Student: Which surface does this minibinder cover on its target, a DUF6879 family protein from an unclassified Streptomyces?

Target: MAELVRSRRSSISRGVRMRRARIVSEPVSEYIKYEYDVTERHNVAAGEEVRWLPRRRAADLALPGADCWLIDQEIVIFNHIDGNGNWNPATGMEVRSDPATARMVDSAFESVGERAVPHTAYQPR

Starting binder: RVVALQYYDIPPAQIDLSDDDEDDEGLSEEERAERRRRRNSEKVLRFRQRQAAAVFAVAAALLQ

In silico complex, binder last:
């Protein structure tokens, strides 16, 4: 607990610019409506730049096989859902620092961003 | 600088999204539905906060 609190107050949390893209399948499920509510009230309210892209508009994009984060254009963290539908931080975070993976994720994020709709203009259907 | 790309449409099984509204006695159907939405959204928020905290902890350890 103390280490997690310190990490949130570390250099990553101070002045961190956060951009997020969510690709969703429309019509959206109740779960995605909950994610939208959380995004509005917490991510966007905290200053994150969030965009949404209907999955049918992403069909021809080359995307990573898992949800991921790219930190300082250097560290990629893939978040894997296991076969039972669970995310376990001990086994479900794959850390990569090779430049090729970072470039692949960065390129995918930009491709999504070019098509995606800003949160303030997106209404889940 | 941090970017996140998310496209998993299915709730992780560990987020217990429920239609049960045990404390909603005496409320209209509209009020019960609204409380359920808030309750379930809070569960999603807690999961996302745990995940973000884990990601940032790993990143901080690697960047020092």
């Amino acid at each position: 607990m103390a280490e997690l609190v310190r990490s949130r107050r570390s250099s990553i949390s101070r002045g961190v610019r956060m951009r997020r893209a969510r690709i969703v399948s429309e019509p959206v499920s109740e779960y995605i409506k909950y994610e939208y509510d959380v995004t509005e009230r917490h991510n966007v309210a905290a200053g994150e730049e969030v965009r949404w892209l209907p999955r049918r508009r992403a069909a021809d994009l080359a995307l990573p096989g898992a949800d991921c984060w790219l930190i300082d254009q250097e560290i990629v963290i893939f978040n894997h859902i296991d076969g039972n539908g669970n995310w376990n931080p001990a086994t479900g975070m794959e850390v990569r620092s090779d430049p090729a993976t970072a470039r692949m994720v960065d390129s995918a994020f930009e491709s999504v961003g070019e098509r995606a709709v800003p949160h303030t203009a997106y209404q889940p259907r | 600088r941090v970017v996140a790309l998310q496209y998993y449409d299915i709730p992780p099984a560990q987020i217990d999204l429920s239609d049960d509204d045990e404390d909603d006695e005496g409320l209209s159907e509209e009020e019960r539905a609204e409380r359920r939405r808030r309750r379930n959204s809070e569960k999603v928020l807690r999961f996302r906060q745990r995940q973000a905290a884990a990601v940032f902890a790993v990143a901080a350890a690697l960047l020092q």

Tutor: The binder's strand pairs with target strands, while its loop and helix cover neighboring sheet, loops and a helix. All structures and outcomes here are computed predictions, not measurements.

Student: What does V55Y do?

Tutor: Val55, in the binder's helix, rests against target Trp69 and Ile77. The edit is predicted to be deleterious and is dropped. Tyrosine also reaches target Trp87 and Met93 and hydrogen-bonds to Asn79, but its bulk may disturb the fit elsewhere.

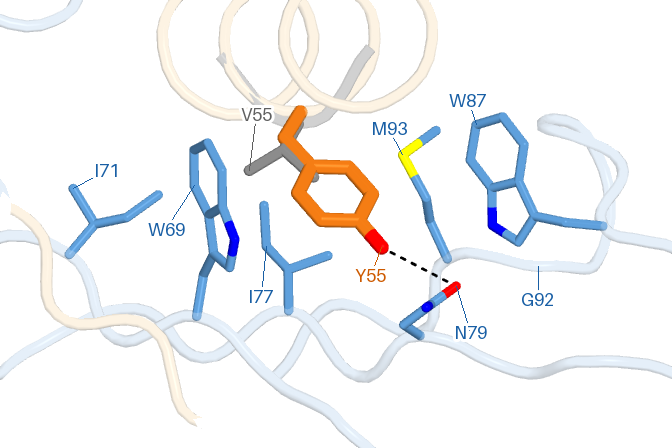
V55Y near target Trp69, Ile77 and Asn79, with the old side chain gray, the new one orange and target residues blue. Here and below, any dashes link polar atoms that lie close in one sampled model; a bond that most other predictions lack is treated as absent in the text.

Student: And L5F?

Tutor: Leu5, in the binder's strand, touches target Pro64, Cys68 and Val112. The prediction is neutral, so leucine stays. Phenylalanine adds target Ala108 and Phe109, suggesting spare room that gains little from being filled.

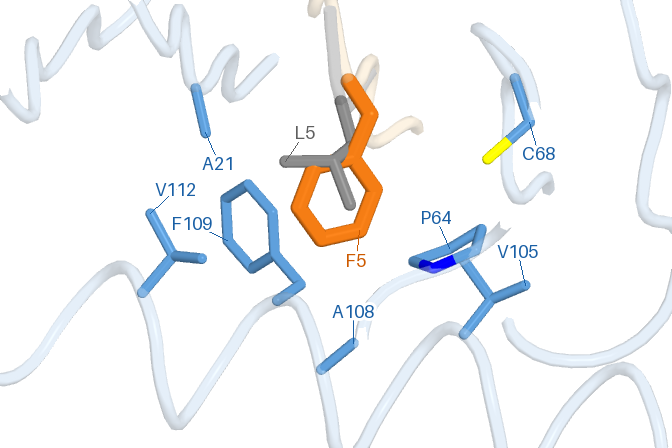
L5F among target Pro64, Cys68, Phe109 and Val112.

Student: What about Q14R?

Tutor: The binder's loop residue Gln14 lies against target Asn86 and Trp87, hydrogen-bonding with both. Replacing it is predicted to be deleterious, so it stays. Arginine only grazes them, probably loosening the loop.

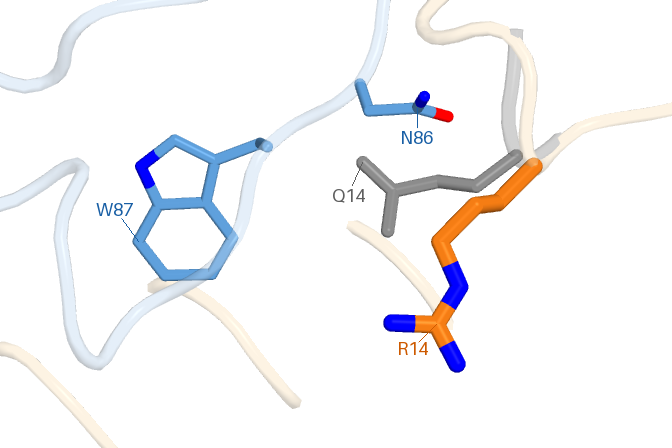
Q14R beside target Asn86 and Trp87.

Student: L45K with A54M?

Tutor: On the binder's helix, Leu45 meets target Val38 and His42, and Ala54 meets target Trp87 and Met93. The pair is predicted to be deleterious and is discarded. Lysine loses His42 while methionine gains target Pro89; either could be responsible.

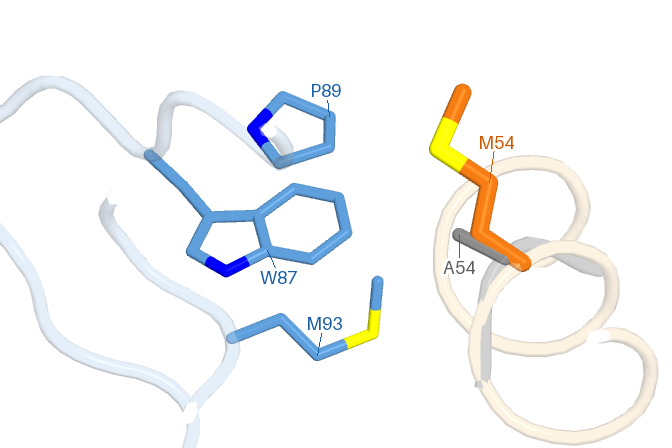
A54M near target Trp87, Pro89 and Met93.

Student: V3Q with Y7L?

Tutor: Binder Val3 touches target Arg19, Leu70 and Phe109; binder Tyr7 touches target Ile23 and Ala66 and hydrogen-bonds to the Pro64 and Ala66 backbone. This step is predicted to be neutral and is not kept. Glutamine bonds to target Asp106, while leucine gives up tyrosine's side-chain bonds, so the effects may cancel.

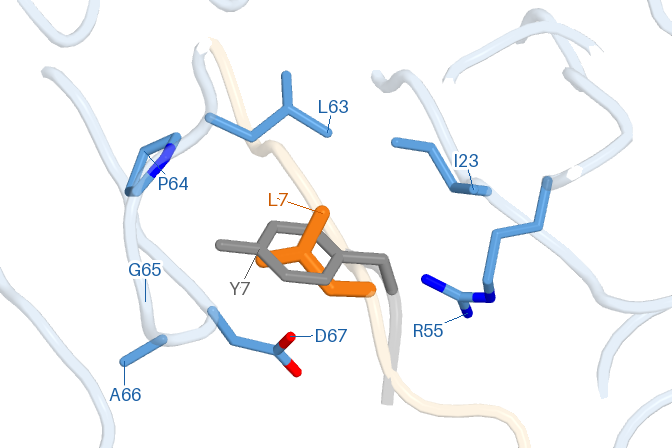
Y7L beside target Ile23, Pro64 and Ala66.

Student: What happens with V2E?

Tutor: Binder Val2 sits among target Val16, Met18, Trp69 and Ile71. The edit is predicted to be beneficial and enters the working design. Glutamate forms a salt bridge with target Arg17, and binder Arg1 forms one with target Asp72. The pose shifts, with the strand apparently slipping by one residue so that binder Val3 inherits the hydrophobic site. Pairing charges while keeping that site filled may explain the gain.

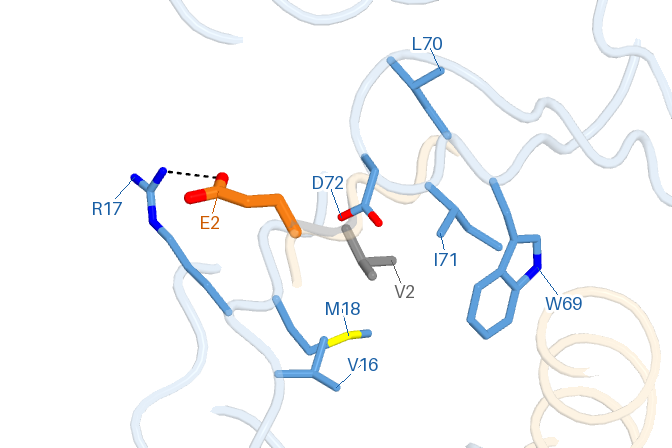
V2E near target Arg17, Trp69 and Asp72.

Student: Y7Q with R48N?

Tutor: Binder Tyr7 now lies against target Arg22 and Asp67 and bonds to Arg20. Binder Arg48, in the helix, pairs with target Glu35 but sits close to those same arginines. Together the edits are predicted to be beneficial, and both join the working design. Gln7 hydrogen-bonds to both arginines, and Asn48 to Glu35. Relief of charge repulsion is plausible, though neither edit can be credited alone.

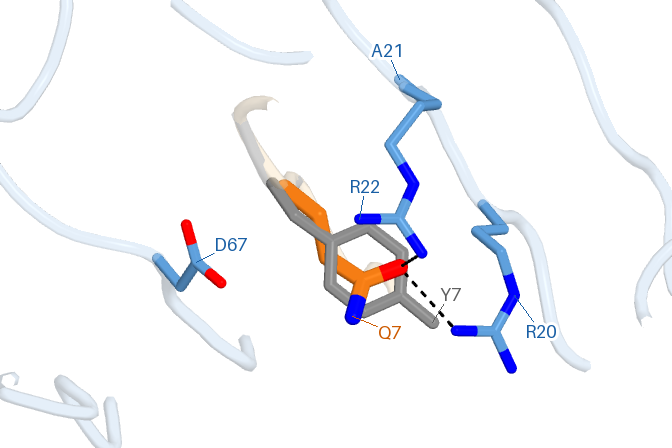
Y7Q beside target Arg20, Arg22 and Asp67.

Student: R1H with R37E?

Tutor: Binder Arg1 touches target Val16 and pairs with Asp72, while binder Arg37 leans from the helix onto target Tyr34. The predicted effect is neutral, and both arginines stay. Histidine hydrogen-bonds to Asp72 and glutamate still meets Tyr34, perhaps preserving enough of each role.

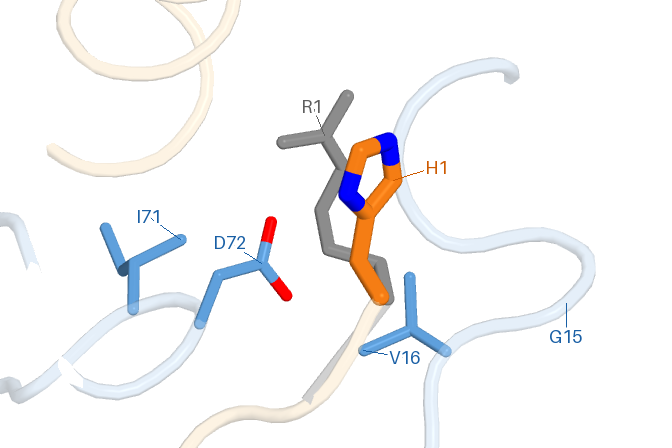
R1H near target Val16 and Asp72.

Student: How about D9M with P12H?

Tutor: In the binder's loop, Asp9 touches target Val24 and Ile32 and bonds to the Ser25 backbone, and Pro12 rests on target Tyr31. This combination is predicted to be deleterious and is set aside. Methionine spreads over more of the target but loses the Ser25 bond, histidine moves to target Ile81, and binder Gln7 loses its bond to target Arg20. The disrupted polar contacts may outweigh the added packing.

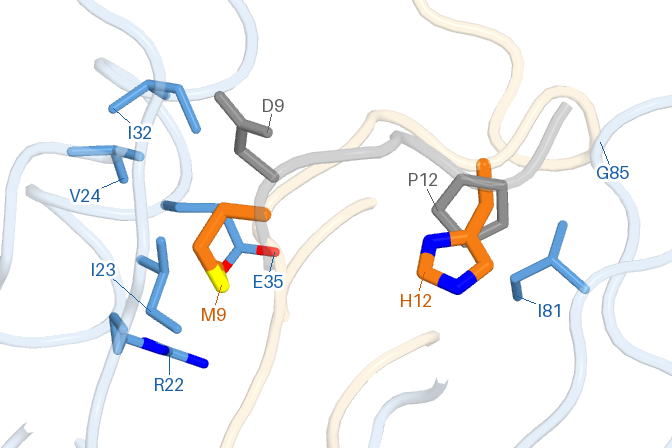
D9M and P12H near target Val24, Ile32 and Ile81.

Student: A4P with L45E?

Tutor: Binder Ala4 pairs its backbone with target Leu70 and touches Phe109; binder Leu45 covers target Val38 and His42. The step is predicted to be strongly deleterious and is rejected. Proline moves to target Met18, Arg20 and Trp69, and binder Arg1 loses its salt bridge, although Glu45 gains one with target Arg41. Proline lacks a backbone amide hydrogen and may upset strand pairing, but its effect is not isolated.

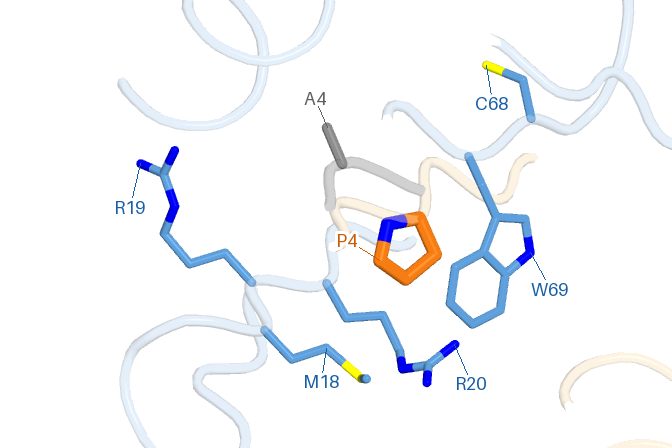
A4P near target Met18, Arg20 and Trp69, with the old binder laid onto the new pose.

Student: And R1P?

Tutor: Besides its Val16 and Asp72 contacts, binder Arg1 pairs its backbone with target Gly15 and Arg17. Proline is predicted to be neutral here and is not adopted. It retains Val16 and Arg17, suggesting that the terminal salt bridge is dispensable.

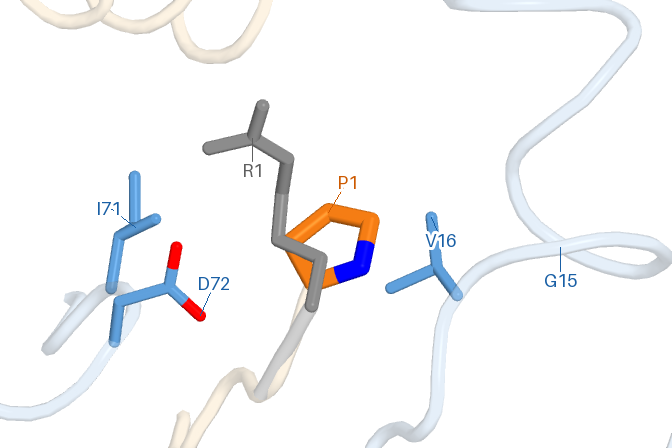
R1P beside target Gly15, Val16 and Asp72.

Student: L45H with V55Y?

Tutor: Binder Leu45 still meets target Val38 and His42, and binder Val55 meets target Trp69 and Ile77. The prediction is deleterious, so both remain. Histidine keeps leucine's partners, and tyrosine again extends to target Asn79, Trp87 and Met93. Its earlier result alone makes tyrosine the likelier cause.

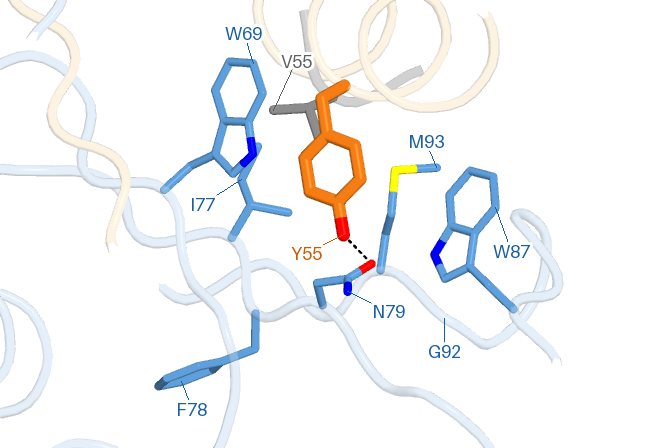
V55Y among target Trp69, Asn79, Trp87 and Met93.

Student: What does V3A do?

Tutor: Binder Val3 nestles against target Val16, Met18 and Trp69. Trimming it is predicted to be neutral, and the working design keeps valine. Alanine retains Trp69 and the backbone pairing, while binder Phe56 and Ala59 gain contact with target Ile71, possibly compensating.

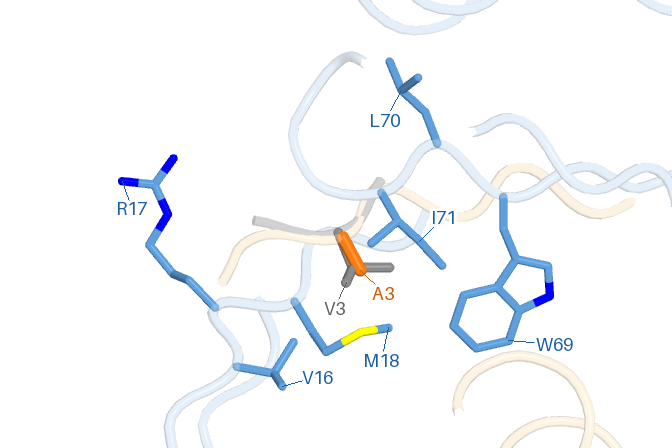
V3A near target Val16, Met18 and Trp69.

Student: And R37Y?

Tutor: Binder Arg37 contacts only target Tyr34. The edit is predicted to be neutral and is left out. Tyrosine also touches target Asp37, but binder Ser41 loses its bond to that residue, perhaps an even trade.

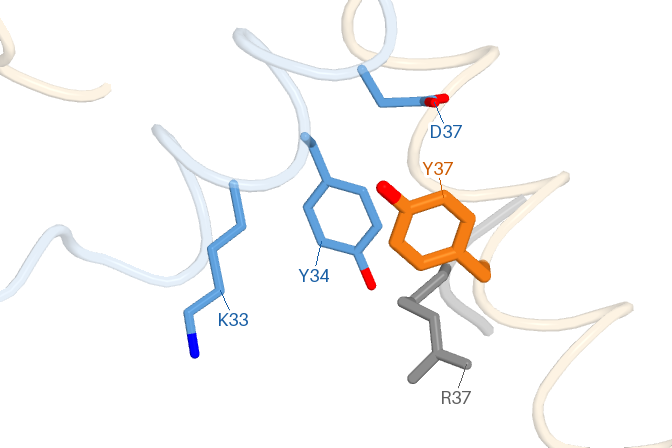
R37Y beside target Tyr34 and Asp37.

Student: N40W?

Tutor: Asn40, on the binder's helix, touches and hydrogen-bonds to target Tyr34. Tryptophan is predicted to be deleterious, so asparagine stays. The contact survives without the bond, which suggests the polar interaction matters.

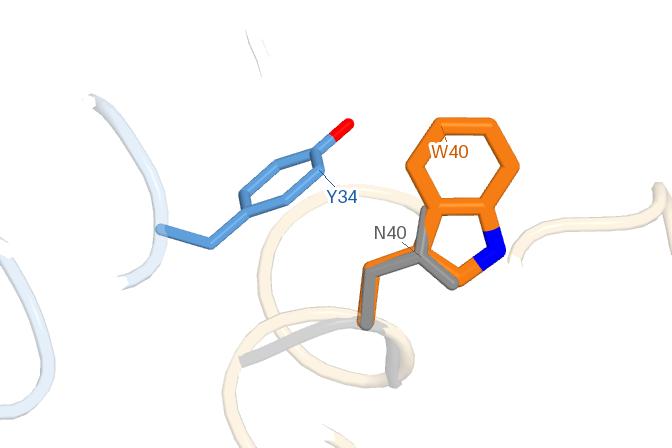
N40W against target Tyr34.

Student: I10V with V55A?

Tutor: Ile10, in the binder's loop, touches target Ile81, and binder Val55 spans target Trp69 and Ile77. Shrinking both is predicted to be deleterious, and neither edit is kept. Val10 merely brushes target Tyr31, Ala55 loses Ile77, and the strand pairing rearranges. Lost hydrophobic contact at either site could explain it.

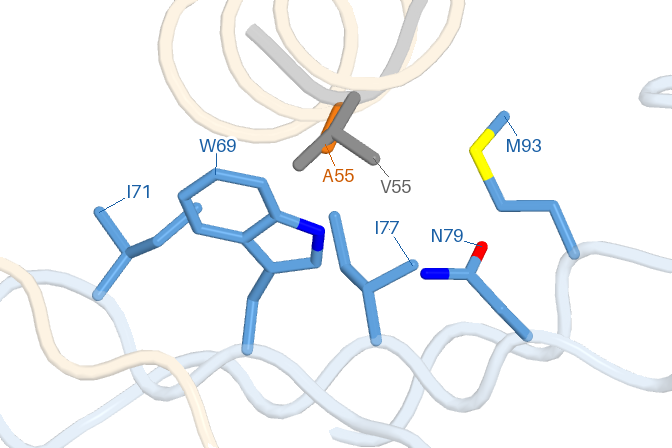
V55A near target Trp69 and Ile77.

Student: P11G with S41I?

Tutor: Binder Pro11 rests on target Tyr31, and binder Ser41 hydrogen-bonds to target Asp37. These edits are predicted to be deleterious and are dropped. Glycine hardly reaches Tyr31, and isoleucine exchanges the bond for contact with target Tyr34 and Val38. A floppier loop or the missing bond may be the cost.

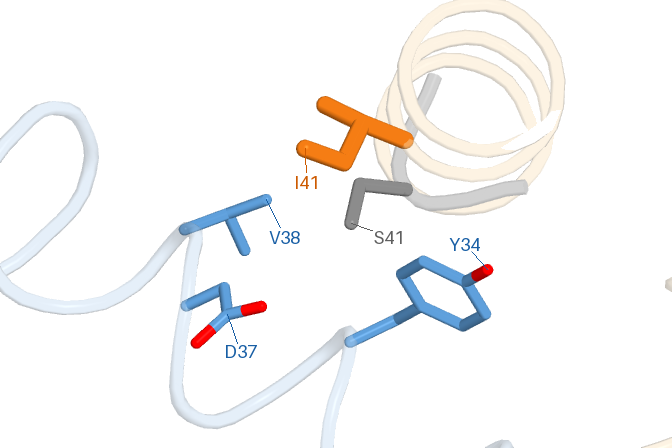
S41I beside target Tyr34, Asp37 and Val38.

Student: A54I with L62M?

Tutor: Along the binder's helix, Ala54 touches target Met93, and Leu62 touches target Ile75. The outcome is predicted to be neutral, leaving the working design unchanged. Isoleucine adds target Trp87 and Pro89, while methionine swaps Ile75 for target Val95, so gains and losses may balance.

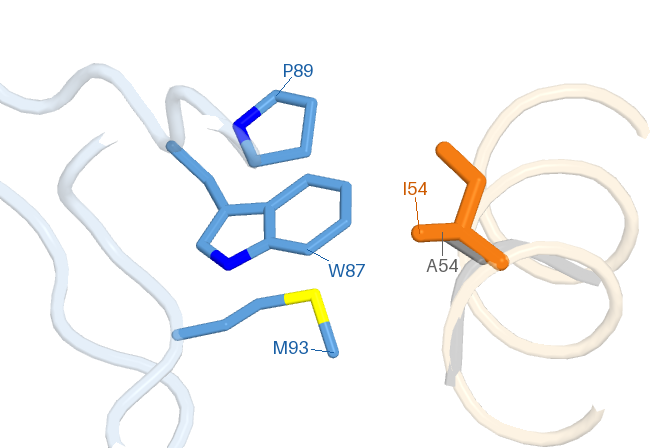
A54I near target Trp87, Pro89 and Met93.

Student: Which design comes out best?

Tutor: The one carrying V2E, Y7Q and R48N. It is predicted to be far better than the start, and its interface is modelled with confidence.

Final binder: REVALQQYDIPPAQIDLSDDDEDDEGLSEEERAERRRRRNSEKVLRFNQRQAAAVFAVAAALLQ

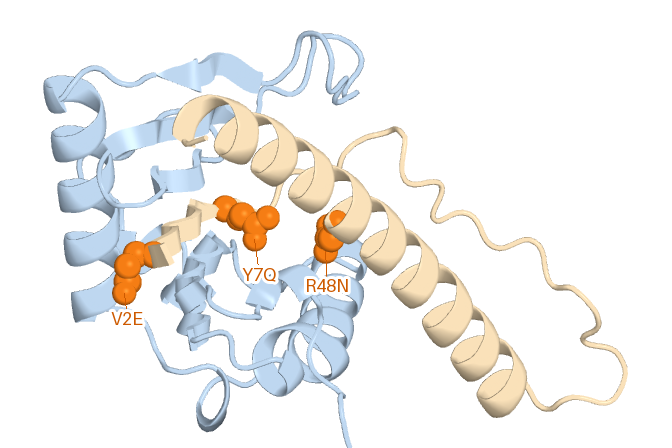
The whole final complex, with the target pale blue, the binder pale orange and side chains that differ from the start as orange spheres.

Student: So what does this target want from a binder?

Tutor: The predictions favor a strand paired with the target's backbone on both sides, with hydrophobic residues at binder positions 3 and 5 facing target Met18 and Trp69. They favor glutamate at position 2 beside target Arg17 and, as a pair, uncharged amides at 7 and 48, bonding to target Arg20, Arg22 and Glu35.

In the binder's loop and helix, they favor keeping Gln14 against target Asn86 and Trp87, Asn40 against target Tyr34, and a compact hydrophobic residue like valine at 55 over target Trp69 and Ile77. Binder positions 1 and 37 appear tolerant.

They disfavor tyrosine at 55 and bulky replacements that erase the hydrogen bonds at 14 or 40. Evidence from paired edits, which is less certain, also argues against proline at 4, alanine at 55, polar residues at 45, isoleucine at 41 and changes to loop positions 9 through 12. Touching more of this target does not by itself improve predicted binding.